Client: Which surface of the target does this nanobody cover?

Consultant: The target is a PTS EIIB type-2 domain-containing protein from Bacilli. The nanobody covers an exposed strand and a neighbouring stretch of helix and loop that carries acidic side chains. The structures and binding effects discussed here are all computed, not measured.

Client: Here is the target sequence: MANNKKNILFVCATGIATSTVVAEKTMDFLHENGLDADYVQTNVASLPEYDKNDADLIVATTEVPYETGIPVIRALPLITGIGADKVLDDIKKEIEK

And the starting binder: QVQLVESGGGLVQAGGSLRLSCAASGFTSSIKSMAWYRQAPGKQRELVAAITRSGRIYYADFVKGRFTISRGNAKNTVYLQMNSLSVEDTAVYYCATLTYNHHRTAERYWGQGTQVTVSS

How do they meet?

Consultant: Numbering runs sequentially along each chain, without an antibody scheme. The binder's CDR3 pairs its backbone with target Gln41, while binder Ser33, Tyr37 and Arg108 converge on target Glu49. CDR2 covers target Pro48 and Asp51. Mutations are always in the binder, and each design is compared with the baseline, the best one so far.

Client: The first design has Ala50→Tyr, Arg104→Lys and Thr105→Leu. Ala50 rests on target Glu49, Arg104 touches Tyr39 and pairs with Gln41, and Thr105 grazes Val40 and Gln41. Keep or toss, binding-wise?

Consultant: Keep; predicted binding improves, and this becomes the baseline. Binder Tyr50 hydrogen-bonds to the backbone of target Pro48, Leu105 sits against target Ile16 and Gln41, and Lys104 retains only the backbone pairing. The added contacts may outweigh binder Tyr37's lost bond to target Glu49, but no single mutation can be credited.

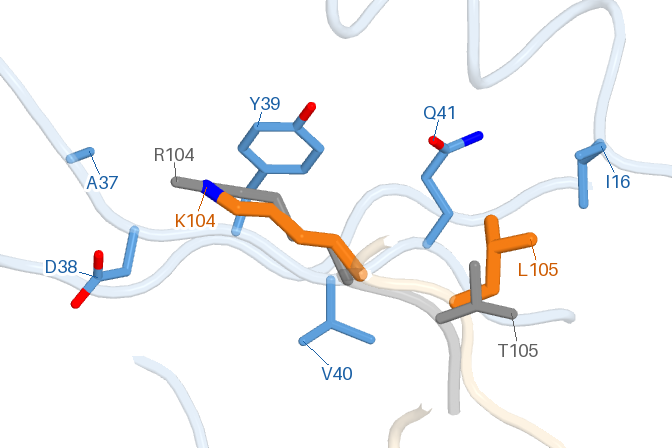
Arg104→Lys and Thr105→Leu near target Ile16, Tyr39 and Gln41, with old side chains gray, new ones orange and target residues blue. In every panel, a dashed line is a polar contact in that particular model; the text follows the consensus of the predictions, so the two can differ.

Client: Arg56 bonds to the backbone of target Pro48 and Tyr50 and forms a salt bridge with Asp51. Leu98 lies against target Ser46, Glu49 and Tyr50. Do Arg56→Ala, Leu98→Trp and Lys104→Thr weaken the interaction?

Consultant: Yes, the predicted interaction weakens greatly, and no reliable binding pose emerges. Alanine cannot make arginine's polar contacts, and tryptophan may be too bulky for leucine's place.

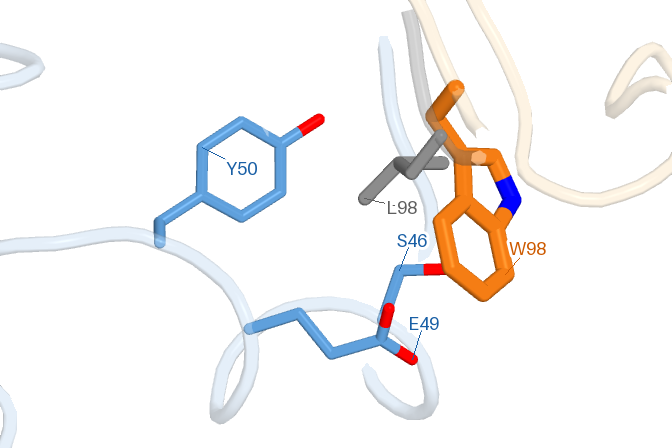
Leu98→Trp overlaid on the baseline pose, beside target Ser46, Glu49 and Tyr50.

Client: Ser33 hydrogen-bonds to target Glu49, and Leu105 touches Ile16 and Gln41. With Ser33→Arg and Leu105→Thr, is binding tightened or loosened?

Consultant: Much loosened, by the look of the prediction, which cannot place the binder with confidence. Arginine complements glutamate in charge, but it may not fit where a small serine sits.

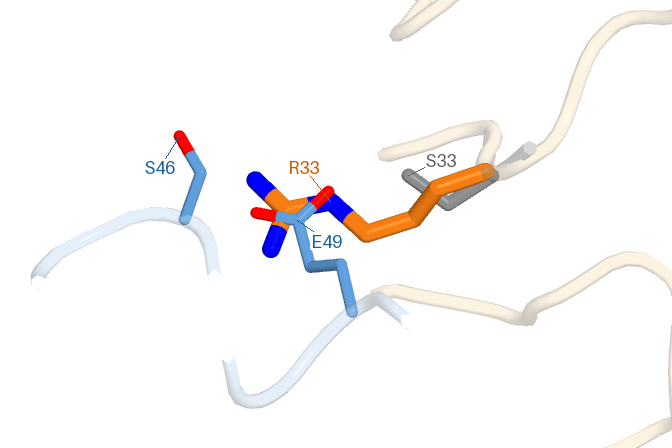
Ser33→Arg overlaid on the baseline pose, near target Ser46 and Glu49.

Client: Tyr100 leans on target Val40 and Tyr50, while Arg108 bonds to Ser46 and forms a salt bridge with Glu49. Are Tyr100→Arg, Lys104→Leu and Arg108→Gln expected to increase affinity?

Consultant: No; a large decrease is expected, with no dependable structure to inspect. Giving up both an aromatic contact and a salt bridge is a plausible cause.

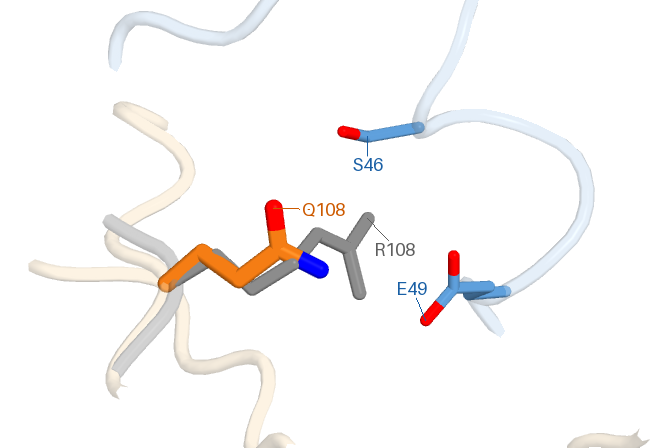
Arg108→Gln overlaid on the baseline pose, near target Ser46 and Glu49.

Client: Next come Arg56→Leu, Leu98→Gln and Ala106→Thr. Arg56 holds target Asp51, Leu98 covers the helix, and Ala106 pairs with Gln41. Does this design bind more tightly or more loosely than the baseline?

Consultant: Far more loosely, as modelled, and its placement is uncertain. Leucine cannot form the salt bridge, glutamine makes a packing position polar, and branched threonine might crowd the strand pairing. Any of these could contribute.

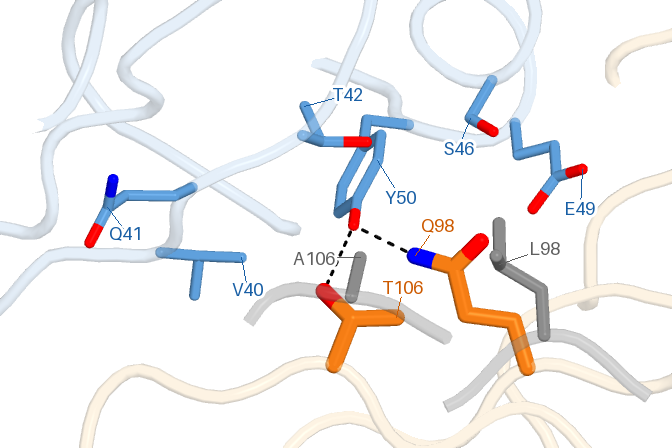
Leu98→Gln and Ala106→Thr with target Gln41, Ser46, Glu49 and Tyr50.

Client: Thr52 touches target Glu49 and hydrogen-bonds to Asp51, while Lys104 and Leu105 lie along Gln41. Thr52→Tyr, Lys104→Ser and Leu105→Val: keep or toss?

Consultant: Toss; computed binding worsens sharply, leaving no convincing pose. One possibility is that tyrosine's ring is too large to sit between those acidic residues as threonine does.

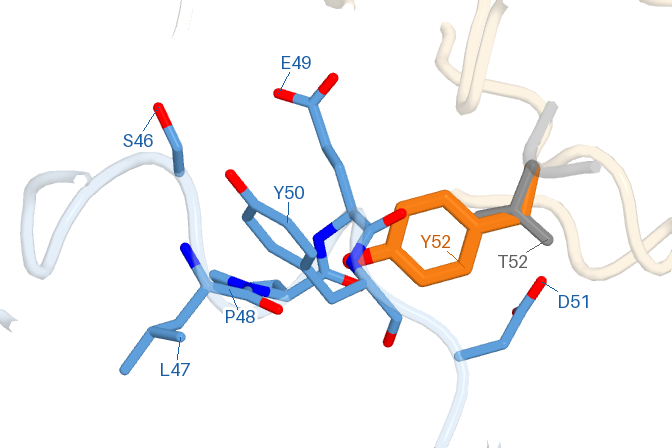
Thr52→Tyr overlaid on the baseline pose, beside target Pro48, Glu49 and Asp51.

Client: Do Ser33→Gly, Tyr100→Met and Lys104→Arg weaken the interaction? The old residues meet target Glu49, the Val40 and Tyr50 patch, and Gln41, respectively.

Consultant: Yes, severely in the prediction, and the new contacts cannot be trusted. The starting binder already accommodates Arg104, so suspicion falls on the missing serine hydroxyl, the missing aromatic ring, or both.

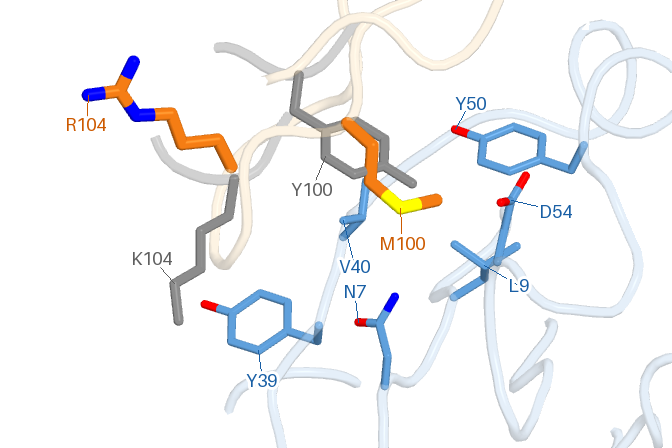
Lys104→Arg and Tyr100→Met near target Tyr39, Val40, Tyr50 and Asp54.

Client: At those same positions and contacts, do Ser33→Lys, Tyr100→Ile and Lys104→Asn tighten or loosen binding?

Consultant: They loosen it greatly in the model, which settles on no clear arrangement. Lysine may be too long for serine's place, and isoleucine may be a poor substitute for a flat ring.

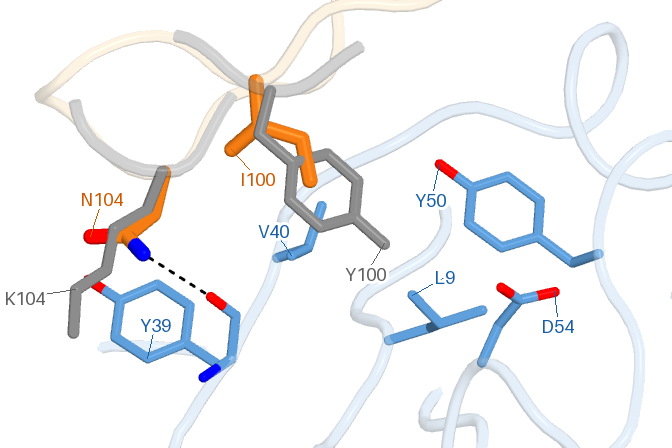
Lys104→Asn and Tyr100→Ile near target Tyr39, Val40 and Tyr50.

Client: Binder Tyr50 contacts target Pro48 and Glu49, Lys104 pairs with Gln41, and Leu105 reaches Ile16. Are Tyr50→His, Lys104→Asn and Leu105→Gln expected to increase affinity?

Consultant: No; essentially no change is expected, so the baseline stays. His50 touches only target Glu49, and CDR2 loses some bonding to Asp51. Asn104 keeps the backbone pairing and adds target Tyr39, while Gln105 packs where leucine did. Either these positions are tolerant or gains offset losses. Asn104 also now looks a less likely cause of the previous design's drop.

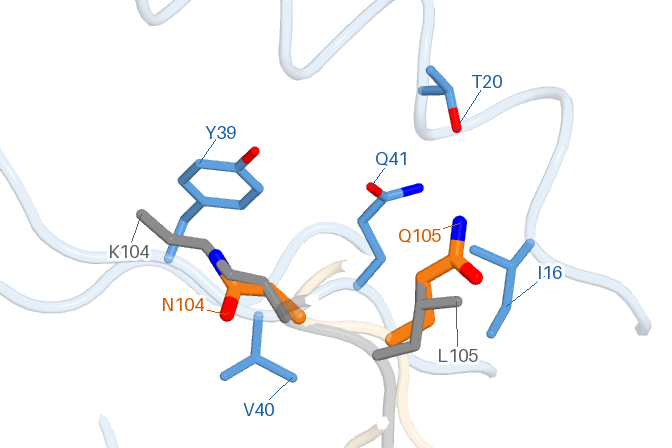
Leu105→Gln and Lys104→Asn beside target Ile16, Tyr39 and Gln41.

Client: Binder Tyr50 and Arg56 both bond to the backbone of target Pro48, and Arg56 also pairs with Asp51. Does the design with Tyr50→Gly and Arg56→Thr bind more tightly or more loosely?

Consultant: More loosely, the prediction says. Gly50 makes no lasting contact, and Thr56 hydrogen-bonds to target Asp51 without the salt bridge or backbone bonds. Binder Tyr37 regains target Glu49, and binder Leu47 and Tyr58 close onto Pro48, but apparently that does not make up for the losses.

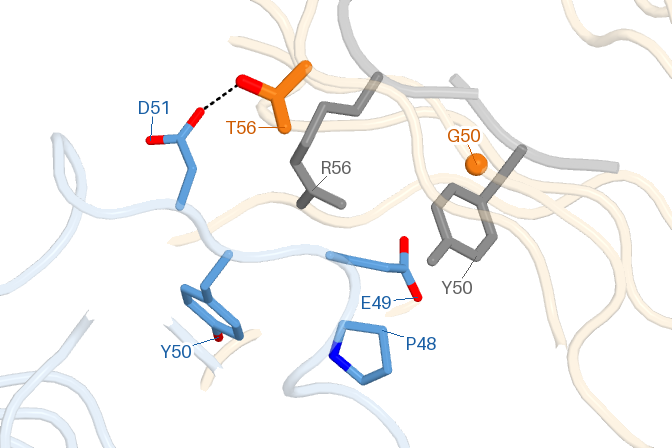
Arg56→Thr and Tyr50→Gly with target Pro48, Glu49, Tyr50 and Asp51.

Client: Lys32 forms a salt bridge with target Asp54, Thr52 bonds to Asp51, and Leu98 covers Ser46, Glu49 and Tyr50. Lys32→Tyr, Thr52→Lys and Leu98→Thr: keep or toss?

Consultant: Toss; modelled binding worsens, and the pose shifts. Tyr32 hydrogen-bonds to target Asp54, while Lys52 takes over the salt bridge and bonds to the Glu49 backbone. Thr98 hardly reaches the target, and binder Tyr50 lets go of Pro48. The lost packing may cost more than the new polar contacts return.

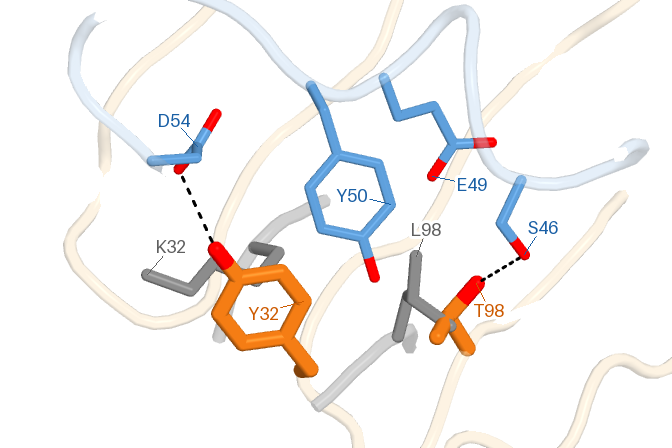
Leu98→Thr and Lys32→Tyr near target Ser46, Glu49, Tyr50 and Asp54.

Client: Arg53 only brushes target Asp51, whereas Arg108 holds Ser46 and Glu49. Do Arg53→Asp and Arg108→Asn weaken the interaction?

Consultant: Yes, it is predicted to weaken drastically, with no credible pose. The design removes positive charge and adds negative charge facing an acidic surface, and asparagine is probably too short to reach Arg108's partners.

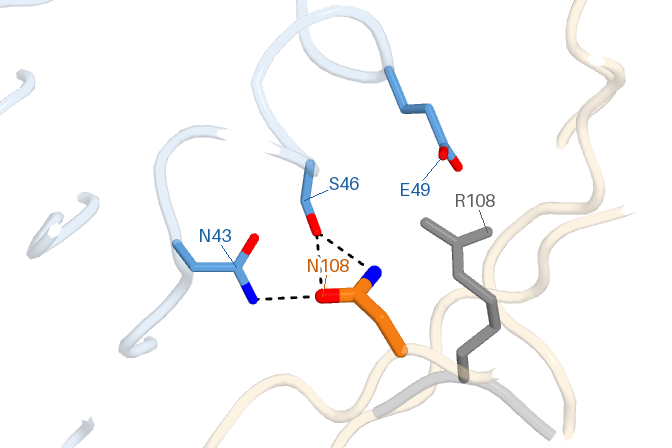
Arg108→Asn beside target Asn43, Ser46 and Glu49.

Client: Lys104 pairs with target Gln41 through its backbone, and Leu105 touches Ile16 and Gln41. With Lys104→Ser and Leu105→Thr, is binding tightened or loosened?

Consultant: Tightened, going by the prediction, and both mutations enter the baseline. Ser104 keeps the backbone bond, and Thr105 touches target Gln41 but not Ile16. The contacts do not explain the gain, although threonine's general liking for strands might contribute.

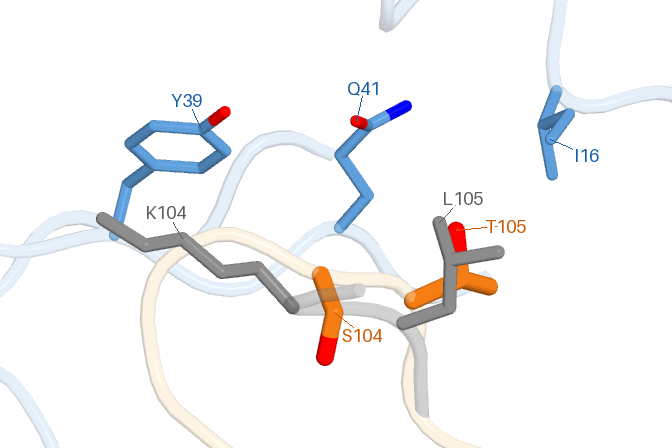
Lys104→Ser and Leu105→Thr near target Ile16, Tyr39 and Gln41.

Client: Binder Tyr50 holds target Pro48, Tyr100 rests on target Val40 and Tyr50, and His103 bonds to Asp38 and lies along Tyr39. Are Tyr50→Ala, Tyr100→Phe and His103→Gly expected to increase affinity?

Consultant: Yes, an increase is expected, making this the baseline. Phe100 keeps the ring's packing and also touches target Asp54, while Gly103 retains a backbone bond to Tyr39. Ala50 rests on target Glu49, binder Tyr37 bonds to that residue again, and binder Leu47 and Tyr58 meet Pro48, though Leu98 loses some packing. Alanine may give the framework room, and the hydroxyl at position 100 seems dispensable, but the effects cannot be separated.

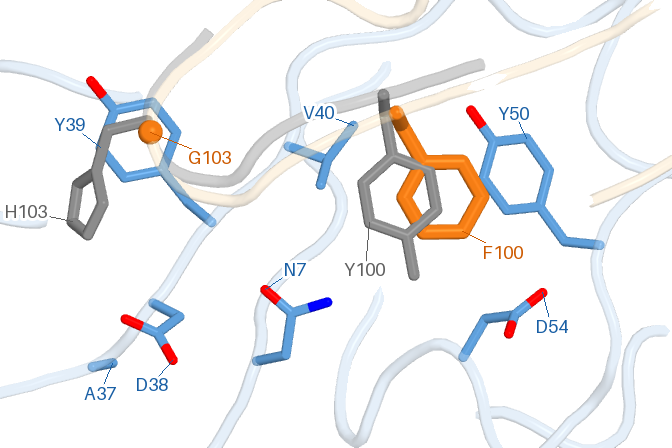
Tyr100→Phe and His103→Gly with target Asp38, Tyr39, Val40, Tyr50 and Asp54.

Client: Ser33 and Ala50 both touch target Glu49, and Tyr58 lies on Pro48 and Tyr66. Does the design with Ser33→Lys, Ala50→Lys and Tyr58→Trp bind more tightly or more loosely than the baseline?

Consultant: Far more loosely, as computed, with no well-defined complex. Every replacement is larger, so crowding around target Pro48 and Glu49 may overwhelm any charge attraction.

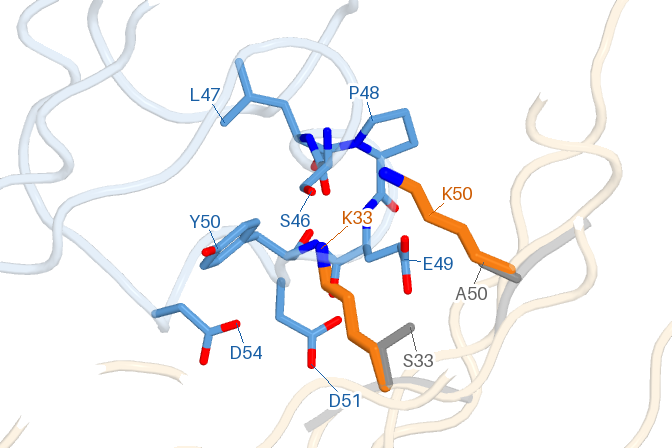
Ser33→Lys and Ala50→Lys overlaid on the baseline pose, near target Pro48, Glu49 and Asp51.

Client: Ser33 and Arg108 share target Glu49, and His102 hydrogen-bonds to Asp38. Ser33→Leu, His102→Arg and Arg108→Lys: keep or toss?

Consultant: Toss; predicted binding is much worse, and the binder's position is unresolved. Leucine cannot supply serine's hydrogen bond, and lysine keeps arginine's charge without its reach or geometry. Disruption around target Glu49 is plausible, though Arg102 could also matter.

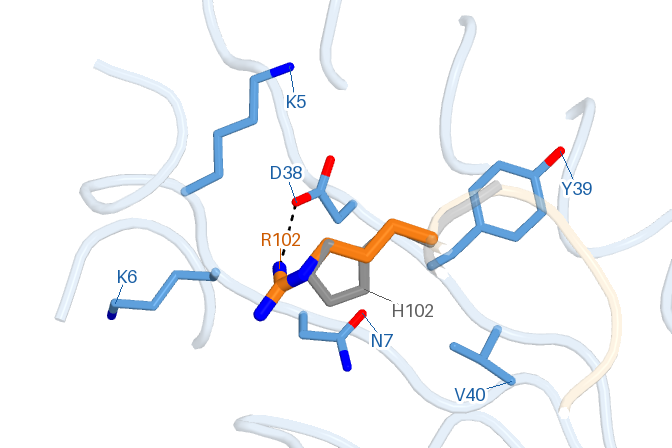
His102→Arg near target Asn7, Asp38 and Tyr39.

Client: Which design comes out best overall?

Consultant: The one produced by Tyr50→Ala, Tyr100→Phe and His103→Gly: QVQLVESGGGLVQAGGSLRLSCAASGFTSSIKSMAWYRQAPGKQRELVAAITRSGRIYYADFVKGRFTISRGNAKNTVYLQMNSLSVEDTAVYYCATLTFNHGSTAERYWGQGTQVTVSS

Binder positions 50 and 105 are back to their starting residues, so the net mutations are Tyr100→Phe, His103→Gly and Arg104→Ser. It is predicted to bind far better than the start, with moderate confidence in the modelled interface.

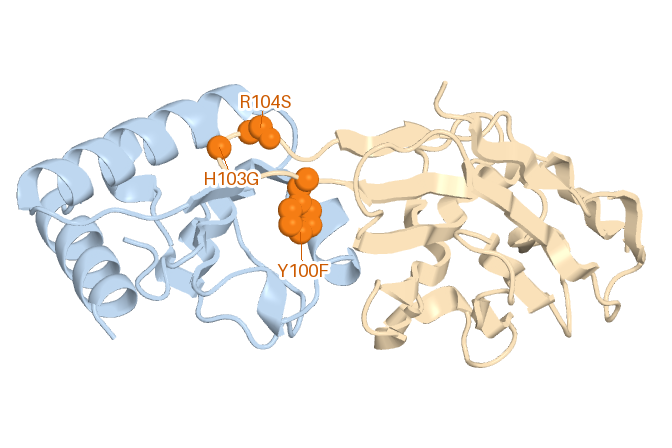
The final complex, with the target pale blue, the binder pale orange and side chains that differ from the start as orange spheres.

Client: What does this target want from a binder?

Consultant: The predictions favor closely fitted polar partners for its acidic residues. Target Glu49 takes a small hydroxyl from Ser33, a hydrogen bond from Tyr37 and a salt bridge from Arg108. Target Asp51 takes Thr52, Ser54 and Arg56, and target Asp38 takes His102. For packing, they favor binder Leu98 and an aromatic ring at 100 against target Tyr50, with binder Leu47 and Tyr58 over target Pro48. Along the target's Tyr39 to Gln41 strand, binder positions 103, 104 and 106 bond through their backbones, so small side chains suffice.

Because the mutations come in groups, individual preferences remain inferences. Binder positions 50, 104 and 105 accept several residues. The predictions favor avoiding bulk at 33 and 52, even when it is positively charged, and keeping Leu98, the ring at 100 and the arginines at 56 and 108.